The target was the flagellar assembly factor FliW from Eubacteriales.

Target sequence: MKLQTKNFGTIEFDSNKAIIFEEGIPGFNELKKYIIIEDEEEDSPFAYLQSIEDGGVSFIIISPFVLKQDYTIEIKDQYVAALGGGSSQDFSVFVIVTMIDKFEVATVNLVAPLIIQSETRKGMQVILENTNYTTRHNIVELLGQGGC

Starting nanobody (VHH), numbered sequentially along the chain: DVQLVESGGGLVQPGGSLRLSCAASGFTFRYYTMGWFRQAPGKEREFIGAINLLMPSPYYADSEQGRFTISRDNSKNTLYLQMNSLRPEDTAVYYCAKSKGRVAFELPPEDFDYWGQGTLVTVSS

Co-folded model of the target and the binder:
Amino acid sequence: MKLQTKNFGTIEFDSNKAIIFEEGIPGFNELKKYIIIEDEEEDSPFAYLQSIEDGGVSFIIISPFVLKQDYTIEIKDQYVAALGGGSSQDFSVFVIVTMIDKFEVATVNLVAPLIIQSETRKGMQVILENTNYTTRHNIVELLGQGGC
Amino acid sequence: DVQLVESGGGLVQPGGSLRLSCAASGFTFRYYTMGWFRQAPGKEREFIGAINLLMPSPYYADSEQGRFTISRDNSKNTLYLQMNSLRPEDTAVYYCAKSKGRVAFELPPEDFDYWGQGTLVTVSS
Repeated sequence: MKLQTKNFGTIEFDSNKAIIFEEGIPGFNELKKYIIIEDEEEDSPFAYLQSIEDGGVSFIIISPFVLKQDYTIEIKDQYVAALGGGSSQDFSVFVIVTMIDKFEVATVNLVAPLIIQSETRKGMQVILENTNYTTRHNIVELLGQGGC
Repeated sequence: DVQLVESGGGLVQPGGSLRLSCAASGFTFRYYTMGWFRQAPGKEREFIGAINLLMPSPYYADSEQGRFTISRDNSKNTLYLQMNSLRPEDTAVYYCAKSKGRVAFELPPEDFDYWGQGTLVTVSS
């Protein structure tokens, strides 16, 4: 299938690879179907969650485990059920990046990850409880601790 | 150039343990899915499990019975396979592999594009 996008021109995608956010993503609750586009840079950890319902809407995403090796998440039973069940190894985790002006001030939302069940291809944004994570963690600072 | 070098194989008695290592170079190790495979004589290559950068824990094939543990040390660019309670059926050449894509959240990734040369594990009395 083909989609006109604001940031990537016309893209072709496999509708079977679409990820369904049945409740949407906060602020974009009516948009439920997304695909993941890898960054063009060969050795970049960033990707993009692109709406296939509105080509002008995408989110910059990254694995929190790339930024913080000891990033901790507990997926409550209610979220597991909403995502179609499974065990911990069936779930993938992304966090949304905010990049306003410069990479040096770019942040990630560690307290509200995106959780995707790989088999059902259902996703949701959850808010973690009982953590010191916030919505704005500086990426450069996190990478400085993780090495590379 | 991507290089993967396995080590730690050898002869071990049934019920014993081995830890395999895979030294990686030529790419940013923590960005990619790293996996373990094995190939017993006369059989097709079998997926054991992988560490995916997107998951909180390693993924293991459905056939895995909890005897093997996958881990990695990003500071050393090294992937590990801890094998416990070894059986004669575990005799195989063990390979580590690197995924092609960084954002492969599907089970198990079909697109491993680099393999090591393998290390032989023999489980015999």

Nothing was measured at the bench: every structure and every effect on binding was a computed prediction.

## Round 1: Y32F/G101I

The Y32F/G101I variant was predicted to bind far more weakly than the starting nanobody, which remained the working design. In CDR1, Y32 had hydrogen-bonded to the backbone of target E42, while G101 in CDR3 had only grazed target E38.

The variant could not be placed reliably on the target, so its contacts were unknown. Phenylalanine lacks the hydroxyl needed for that hydrogen bond, and a bulky, branched isoleucine may have crowded or reshaped CDR3. Either mutation, or both, could have caused the drop.

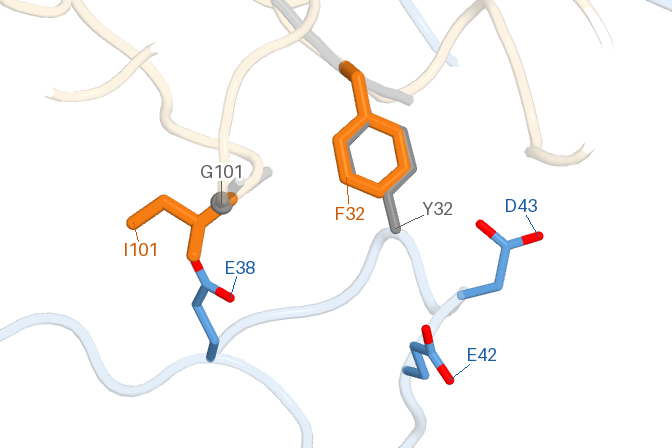
Y32F/G101I laid onto the earlier design's pose, with old side chains in gray, new ones in orange and target E38, E42 and D43 in blue. These views use one predicted model apiece and draw its polar contacts as dashes; only those that persist from model to model count as bonds in the text.

## Round 2: G101S

With G101S, the nanobody's modelled grip on the target tightened, and this variant became the working design. Like glycine, serine made only marginal contact with target E38. Further along CDR3, F105 gained packing against target S92 and lost a backbone hydrogen bond to target S118.

These contacts did not clearly explain the gain. A small polar side chain may have steadied the loop, since serine permits fewer backbone conformations than glycine while adding little bulk.

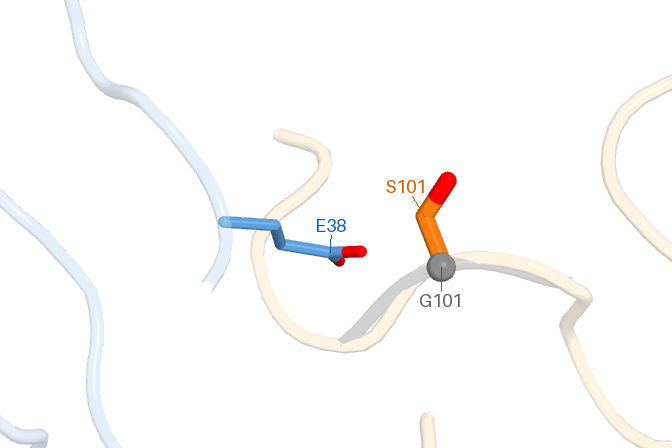
G101S beside target E38.

## Round 3: L53I/M55K

L53I/M55K seemed to enhance predicted affinity, and both CDR2 mutations were carried forward. I53 kept the backbone hydrogen bond that leucine had made to target S63 and added packing against target V66. M55 had only brushed target F65, Q89, F91 and S92, whereas K55 hydrogen-bonded to the backbones of Q89 and F91, and to target S92 and S118. The backbone of binder P58 also gained a hydrogen bond to target Q89.

Lysine is about as long as methionine but ends in an ammonium group, which suits a cluster of carbonyl and hydroxyl oxygens. That was a plausible source of the gain, although the two mutations were not tested separately.

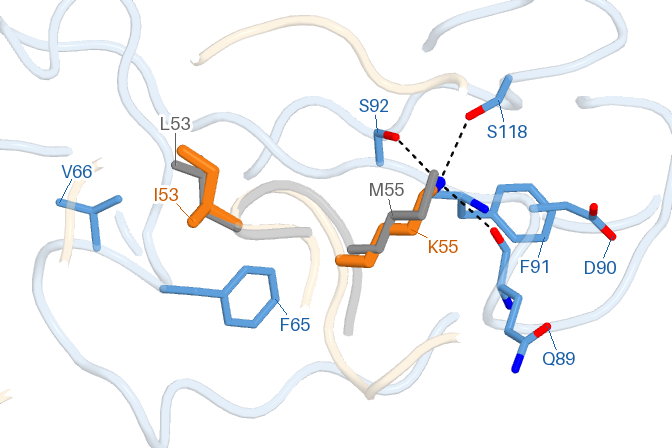
L53I/M55K with target F65, V66, Q89, D90, F91, S92 and S118.

## Round 4: P108T

The P108T variant was expected to bind more strongly than the working design and replaced it. Neither proline nor threonine at this CDR3 position held a lasting contact with the target. Nearby, binder F105 gained packing against target I36 and F94, while binder E106 lost its salt bridge to target R121.

The effect was presumably indirect. Removing the proline ring may have let the loop seat F105 better against the hydrophobic surface.

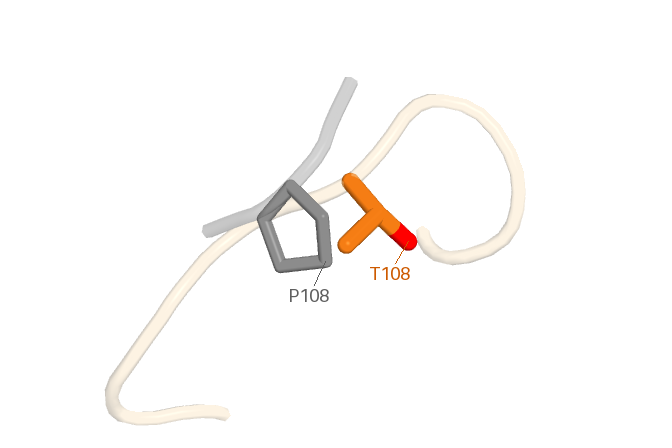
P108T, with no target residue close enough to be drawn.

## Round 5: P109E

The computed grip of the P109E variant neither tightened nor loosened, so the working design kept P109. This CDR3 position had no persistent target contact before or after the mutation. The benefit of replacing the neighbouring proline did not extend to this one, at least with glutamate.

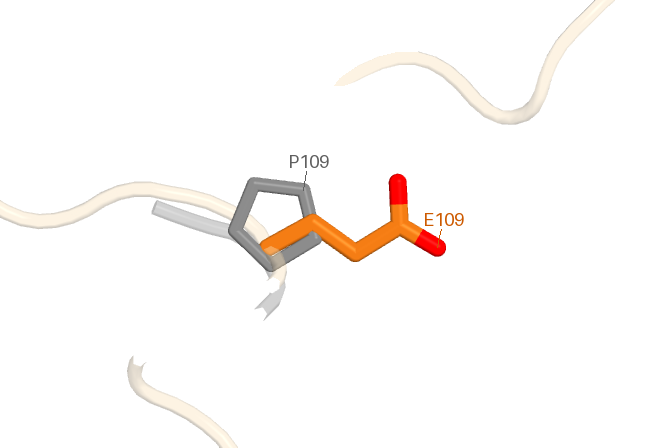
P109E, with no target residue within drawing range.

## Round 6: P58R/F105L

P58R/F105L appeared to diminish predicted affinity and was dropped. In CDR2, the backbone hydrogen bond from P58 to target Q89 disappeared, and arginine found no stable partner. In CDR3, F105 had lain against target I19, I36, S92, F94, I116, S118 and R121. Leucine kept the packing with I19 and I36 alone, along with a new backbone hydrogen bond to S118.

The smaller aliphatic side chain probably could not cover this broad, largely hydrophobic patch as the aromatic ring had. P58R may also have contributed to the loss.

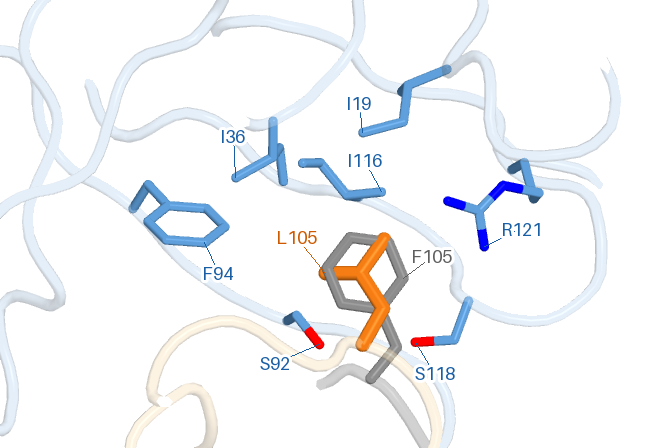
F105L among target I19, I36, S92, F94, I116, S118 and R121.

## Round 7: T33S

Stronger binding was predicted for the T33S variant, which became the working design. Neither threonine nor serine at this CDR1 position engaged the target consistently. The new contact arose in CDR3, where E106 hydrogen-bonded to target S118.

Serine keeps threonine's hydroxyl and lacks its methyl group. That may have allowed a small adjustment between the binder's loops, but the contacts did not establish a mechanism.

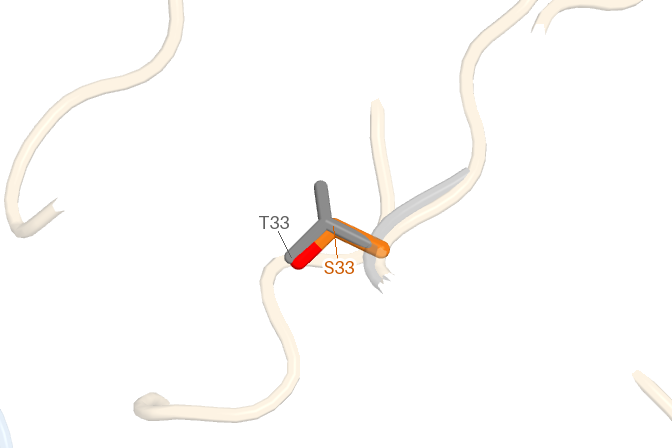
T33S, with no target residue near enough to appear.

## Round 8: K55S

K55S loosened the modelled grip, and lysine was retained. From CDR2, K55 had packed against target Q89 and hydrogen-bonded to target S92 and to the backbones of target Q89 and F91. Serine preserved only the bond to F91.

The surrounding contacts shifted too. Binder S57 lost its hydrogen bonds to target Q89 and, together with binder P56, engaged target S88, while binder R30 came away from target L143. Serine was probably too short to reach all the oxygens that lysine had bridged, and it lacked the positive charge.

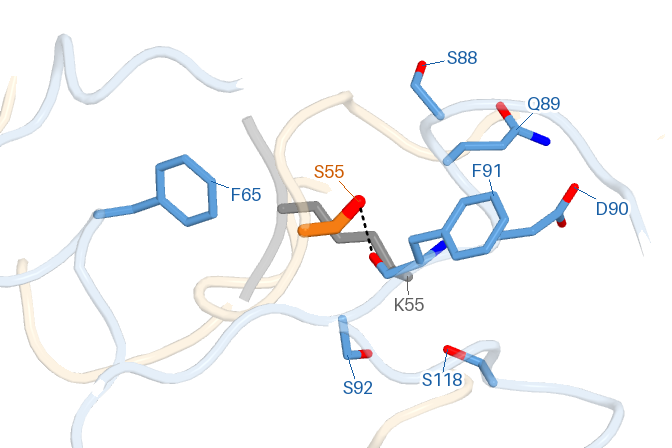
K55S with target F65, S88, Q89, D90, F91, S92 and S118.

## Round 9: L54F/P58A

L54F/P58A seemed to cut predicted affinity sharply, and neither CDR2 mutation was kept. L54 had packed against target S92 and F94 and formed a backbone-to-backbone hydrogen bond with target V93. F54 kept that bond and the F94 contact but leaned on target S63 instead of S92. A58 made a backbone hydrogen bond to target Q89, which proline had only skimmed in the working design.

Elsewhere, binder F105 lost its packing against target S92 and S118. Binder N74 gained a hydrogen bond to target Q69, and binder E106 no longer sat near the like charge of target D90, but these changes did not compensate. The larger ring at position 54 may have disturbed the surface shared by CDR2 and CDR3, and losing the proline may have loosened CDR2.

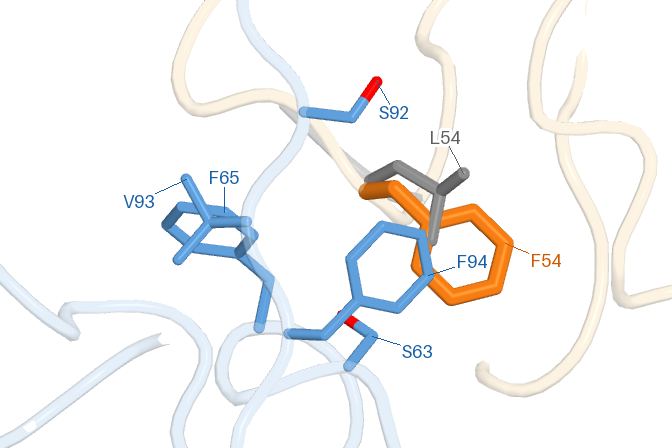
L54F with target S63, F65, S92, V93 and F94.

## Round 10: R102Q

The R102Q variant was predicted to bind on par with the working design and was not adopted. In CDR3, R102 had held target E38 through a salt bridge, a backbone hydrogen bond and packing. It had also rested on target S44 and hydrogen-bonded to the backbones of target D39 and S44. Glutamine kept only the bond to S44, while binder Y32 gained packing against target D43.

The contacts did not explain why so much could be lost at no evident cost. One possibility was that the charged interactions gave little net benefit once the cost of shedding water was paid.

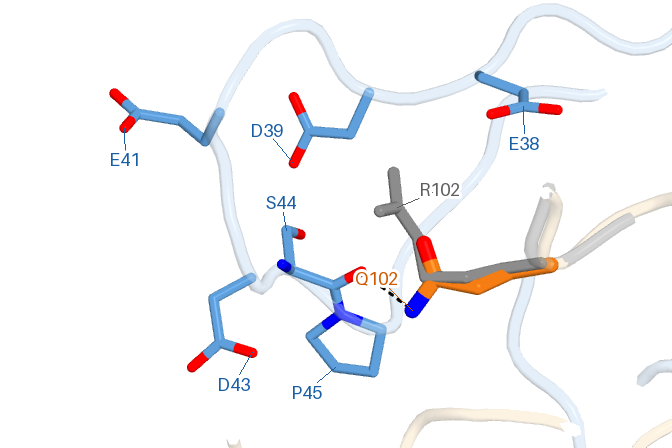
R102Q with target E38, D39, E41, D43, S44 and P45.

## Round 11: T28W

The modelled grip held about steady with T28W, and the working design kept threonine. In CDR1, T28 had hydrogen-bonded to target D43 through both backbone and side chain, whereas tryptophan simply packed against it. Binder Y32 also lost its hydrogen bond to D43, and binder R102 traded packing against target S44 for a hydrogen bond to the backbone of target E41.

This acidic target loop seemed to accept alternative contacts, with the new ones roughly offsetting those lost.

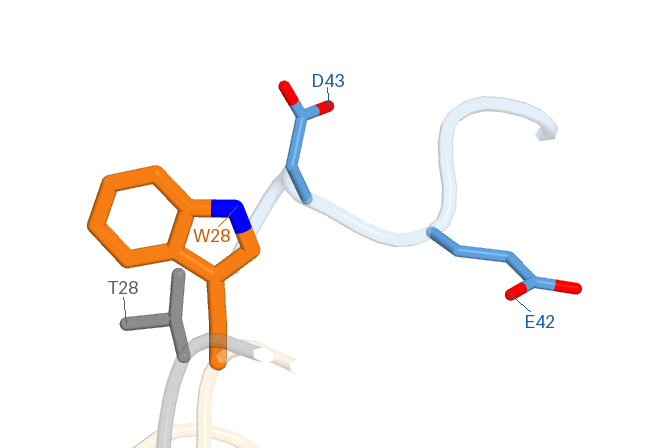
T28W beside target E42 and D43.

## Round 12: Y31F/L54F

Y31F/L54F appeared to lower computed affinity and was set aside. In CDR1, F31 covered target D43, S44, P45 and V66 just as tyrosine had. In CDR2, F54 again exchanged target S92 for S63 while keeping its contacts with V93 and F94.

CDR3 gained a hydrogen bond from R102 to the backbone of target E41, packing of V103 against target A47, and a backbone hydrogen bond from F105 to target S92. Binder E106 also moved clear of target D90, yet none of this rescued the variant. With the position 31 contacts unchanged and both L54F variants faring poorly, an ill-fitting ring at position 54 was the likelier cause.

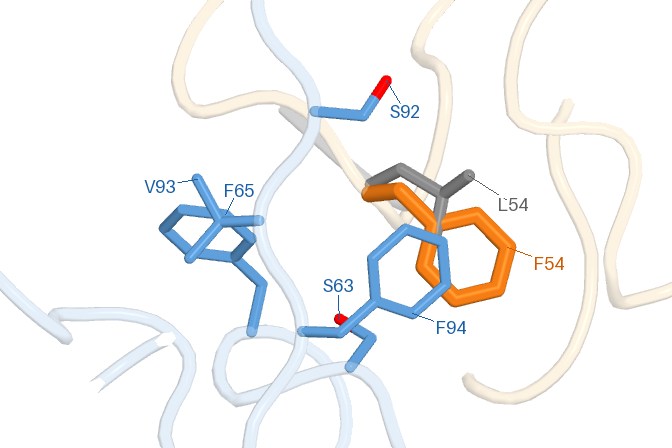
L54F in the Y31F/L54F variant, with target S63, F65, S92, V93 and F94.

## Round 13: F27Y

The F27Y variant was expected to bind about as well as the working design, which stayed unchanged. Either ring at this CDR1 position made only glancing contact with target D43. Binder Y32 switched its hydrogen bond from D43 to the backbone of target E42, which binder R102 also reached. The added hydroxyl found no target partner of its own, consistent with the neutral result.

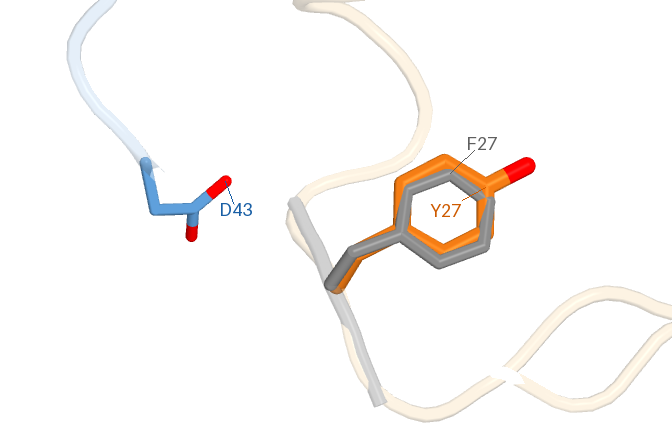
F27Y near target D43.

## Round 14: Y59G

Y59G left the predicted grip no tighter and no looser, and it was not carried forward. In CDR2, Y59 had rested against target Q89, which glycine scarcely reached. Since the whole ring could be removed without a clear penalty, this packing probably contributed little.

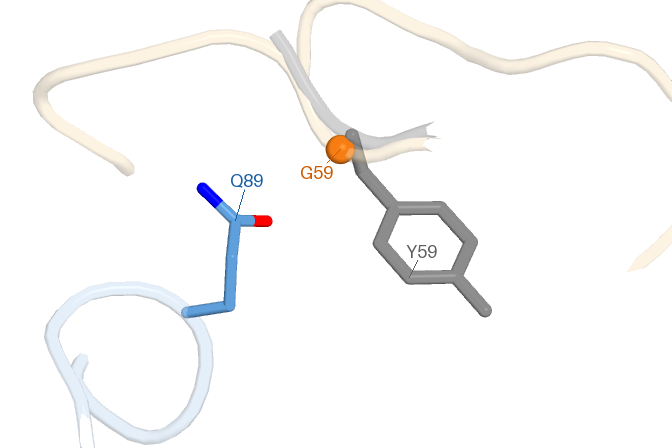
Y59G next to target Q89.

## Round 15: T28I/Y31F

T28I/Y31F seemed to leave modelled affinity intact, and neither CDR1 mutation was adopted. Like tryptophan earlier, I28 replaced threonine's hydrogen bonds to target D43 with packing. F31 again preserved the contacts with target D43, S44, P45 and V66.

The hydroxyls at both positions therefore looked dispensable. The tolerance of Y31F here also strengthened the inference that L54F had caused the loss in round 12.

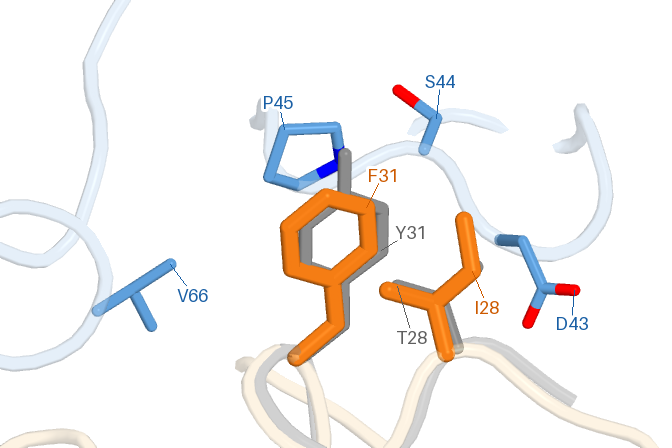
T28I/Y31F with target D43, S44, P45 and V66.

## Round 16: K55F

Weaker binding was predicted for the K55F variant, so the working design kept lysine. Phenylalanine lay against target Q89, D90, F91 and S92 but could not reproduce lysine's hydrogen bonds to Q89, F91 and S92. Binder S57 again lost its hydrogen bonds to target Q89, and easing the like-charge approach of binder E106 to target D90 did not make up the difference.

Both a short polar residue and a large nonpolar one had now fallen short at this CDR2 position. The site appeared to favor length combined with a charged, hydrogen-bonding tip.

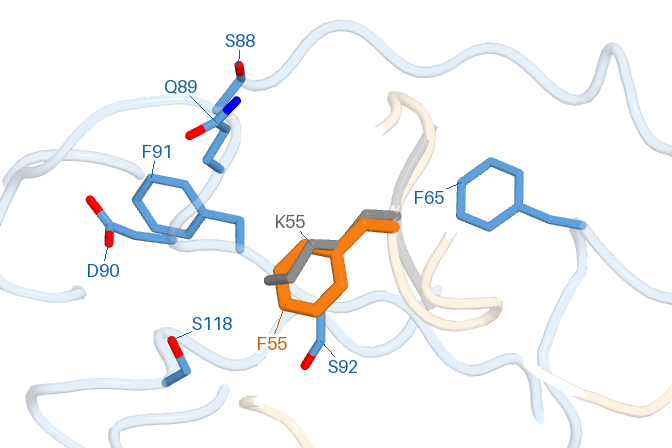
K55F with target F65, S88, Q89, D90, F91, S92 and S118.

## The resulting design

The highest-ranked design was the working design from round 7, carrying T33S/L53I/M55K/G101S/P108T. It was predicted to bind far better than the starting nanobody, and its interface was modelled with confidence.

Final sequence: DVQLVESGGGLVQPGGSLRLSCAASGFTFRYYSMGWFRQAPGKEREFIGAINILKPSPYYADSEQGRFTISRDNSKNTLYLQMNSLRPEDTAVYYCAKSKSRVAFELTPEDFDYWGQGTLVTVSS

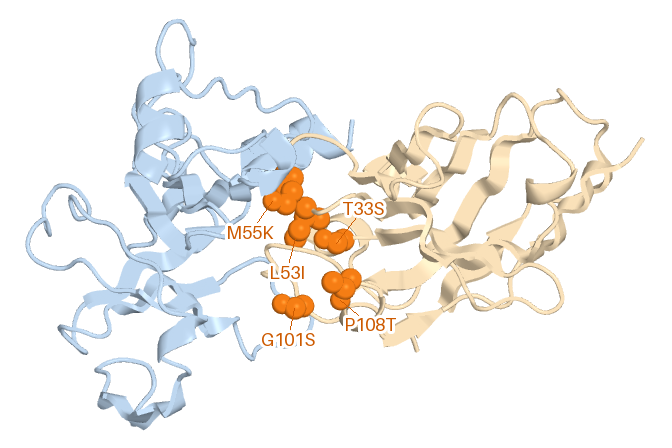
The whole final complex, with the target in pale blue, the binder in pale orange and the side chains that differ from the start as orange spheres.

## What the predictions favored against FliW

Binder positions 54, 55 and 105 appeared to carry the interface. The clearest preference was for lysine at 55, donating hydrogen bonds to target Q89, F91 and S92. The predictions also favored leucine at 54, with its backbone paired to target V93, and phenylalanine at 105, spread across target I19, I36, F94 and I116. Those two preferences rested on paired mutations, as did the case for isoleucine at 53 against target V66.

Small polar residues were favored at supporting binder positions: serine at 33 and 101, and threonine at 108. They probably acted through loop shape, although S101 also hydrogen-bonded to target E38 in the final model. Binder positions 27, 28, 31 and 102, facing the target's acidic loop, tolerated the substitutions tried without improving, as did 59 and 109.

The predictions argued against serine or phenylalanine at binder position 55 and against both combinations containing L54F. They also disfavored P58R/F105L, which reduced coverage of the hydrophobic patch, and strongly disfavored Y32F/G101I, which removed a hydrogen-bonding hydroxyl and put bulk where a small side chain had been preferred.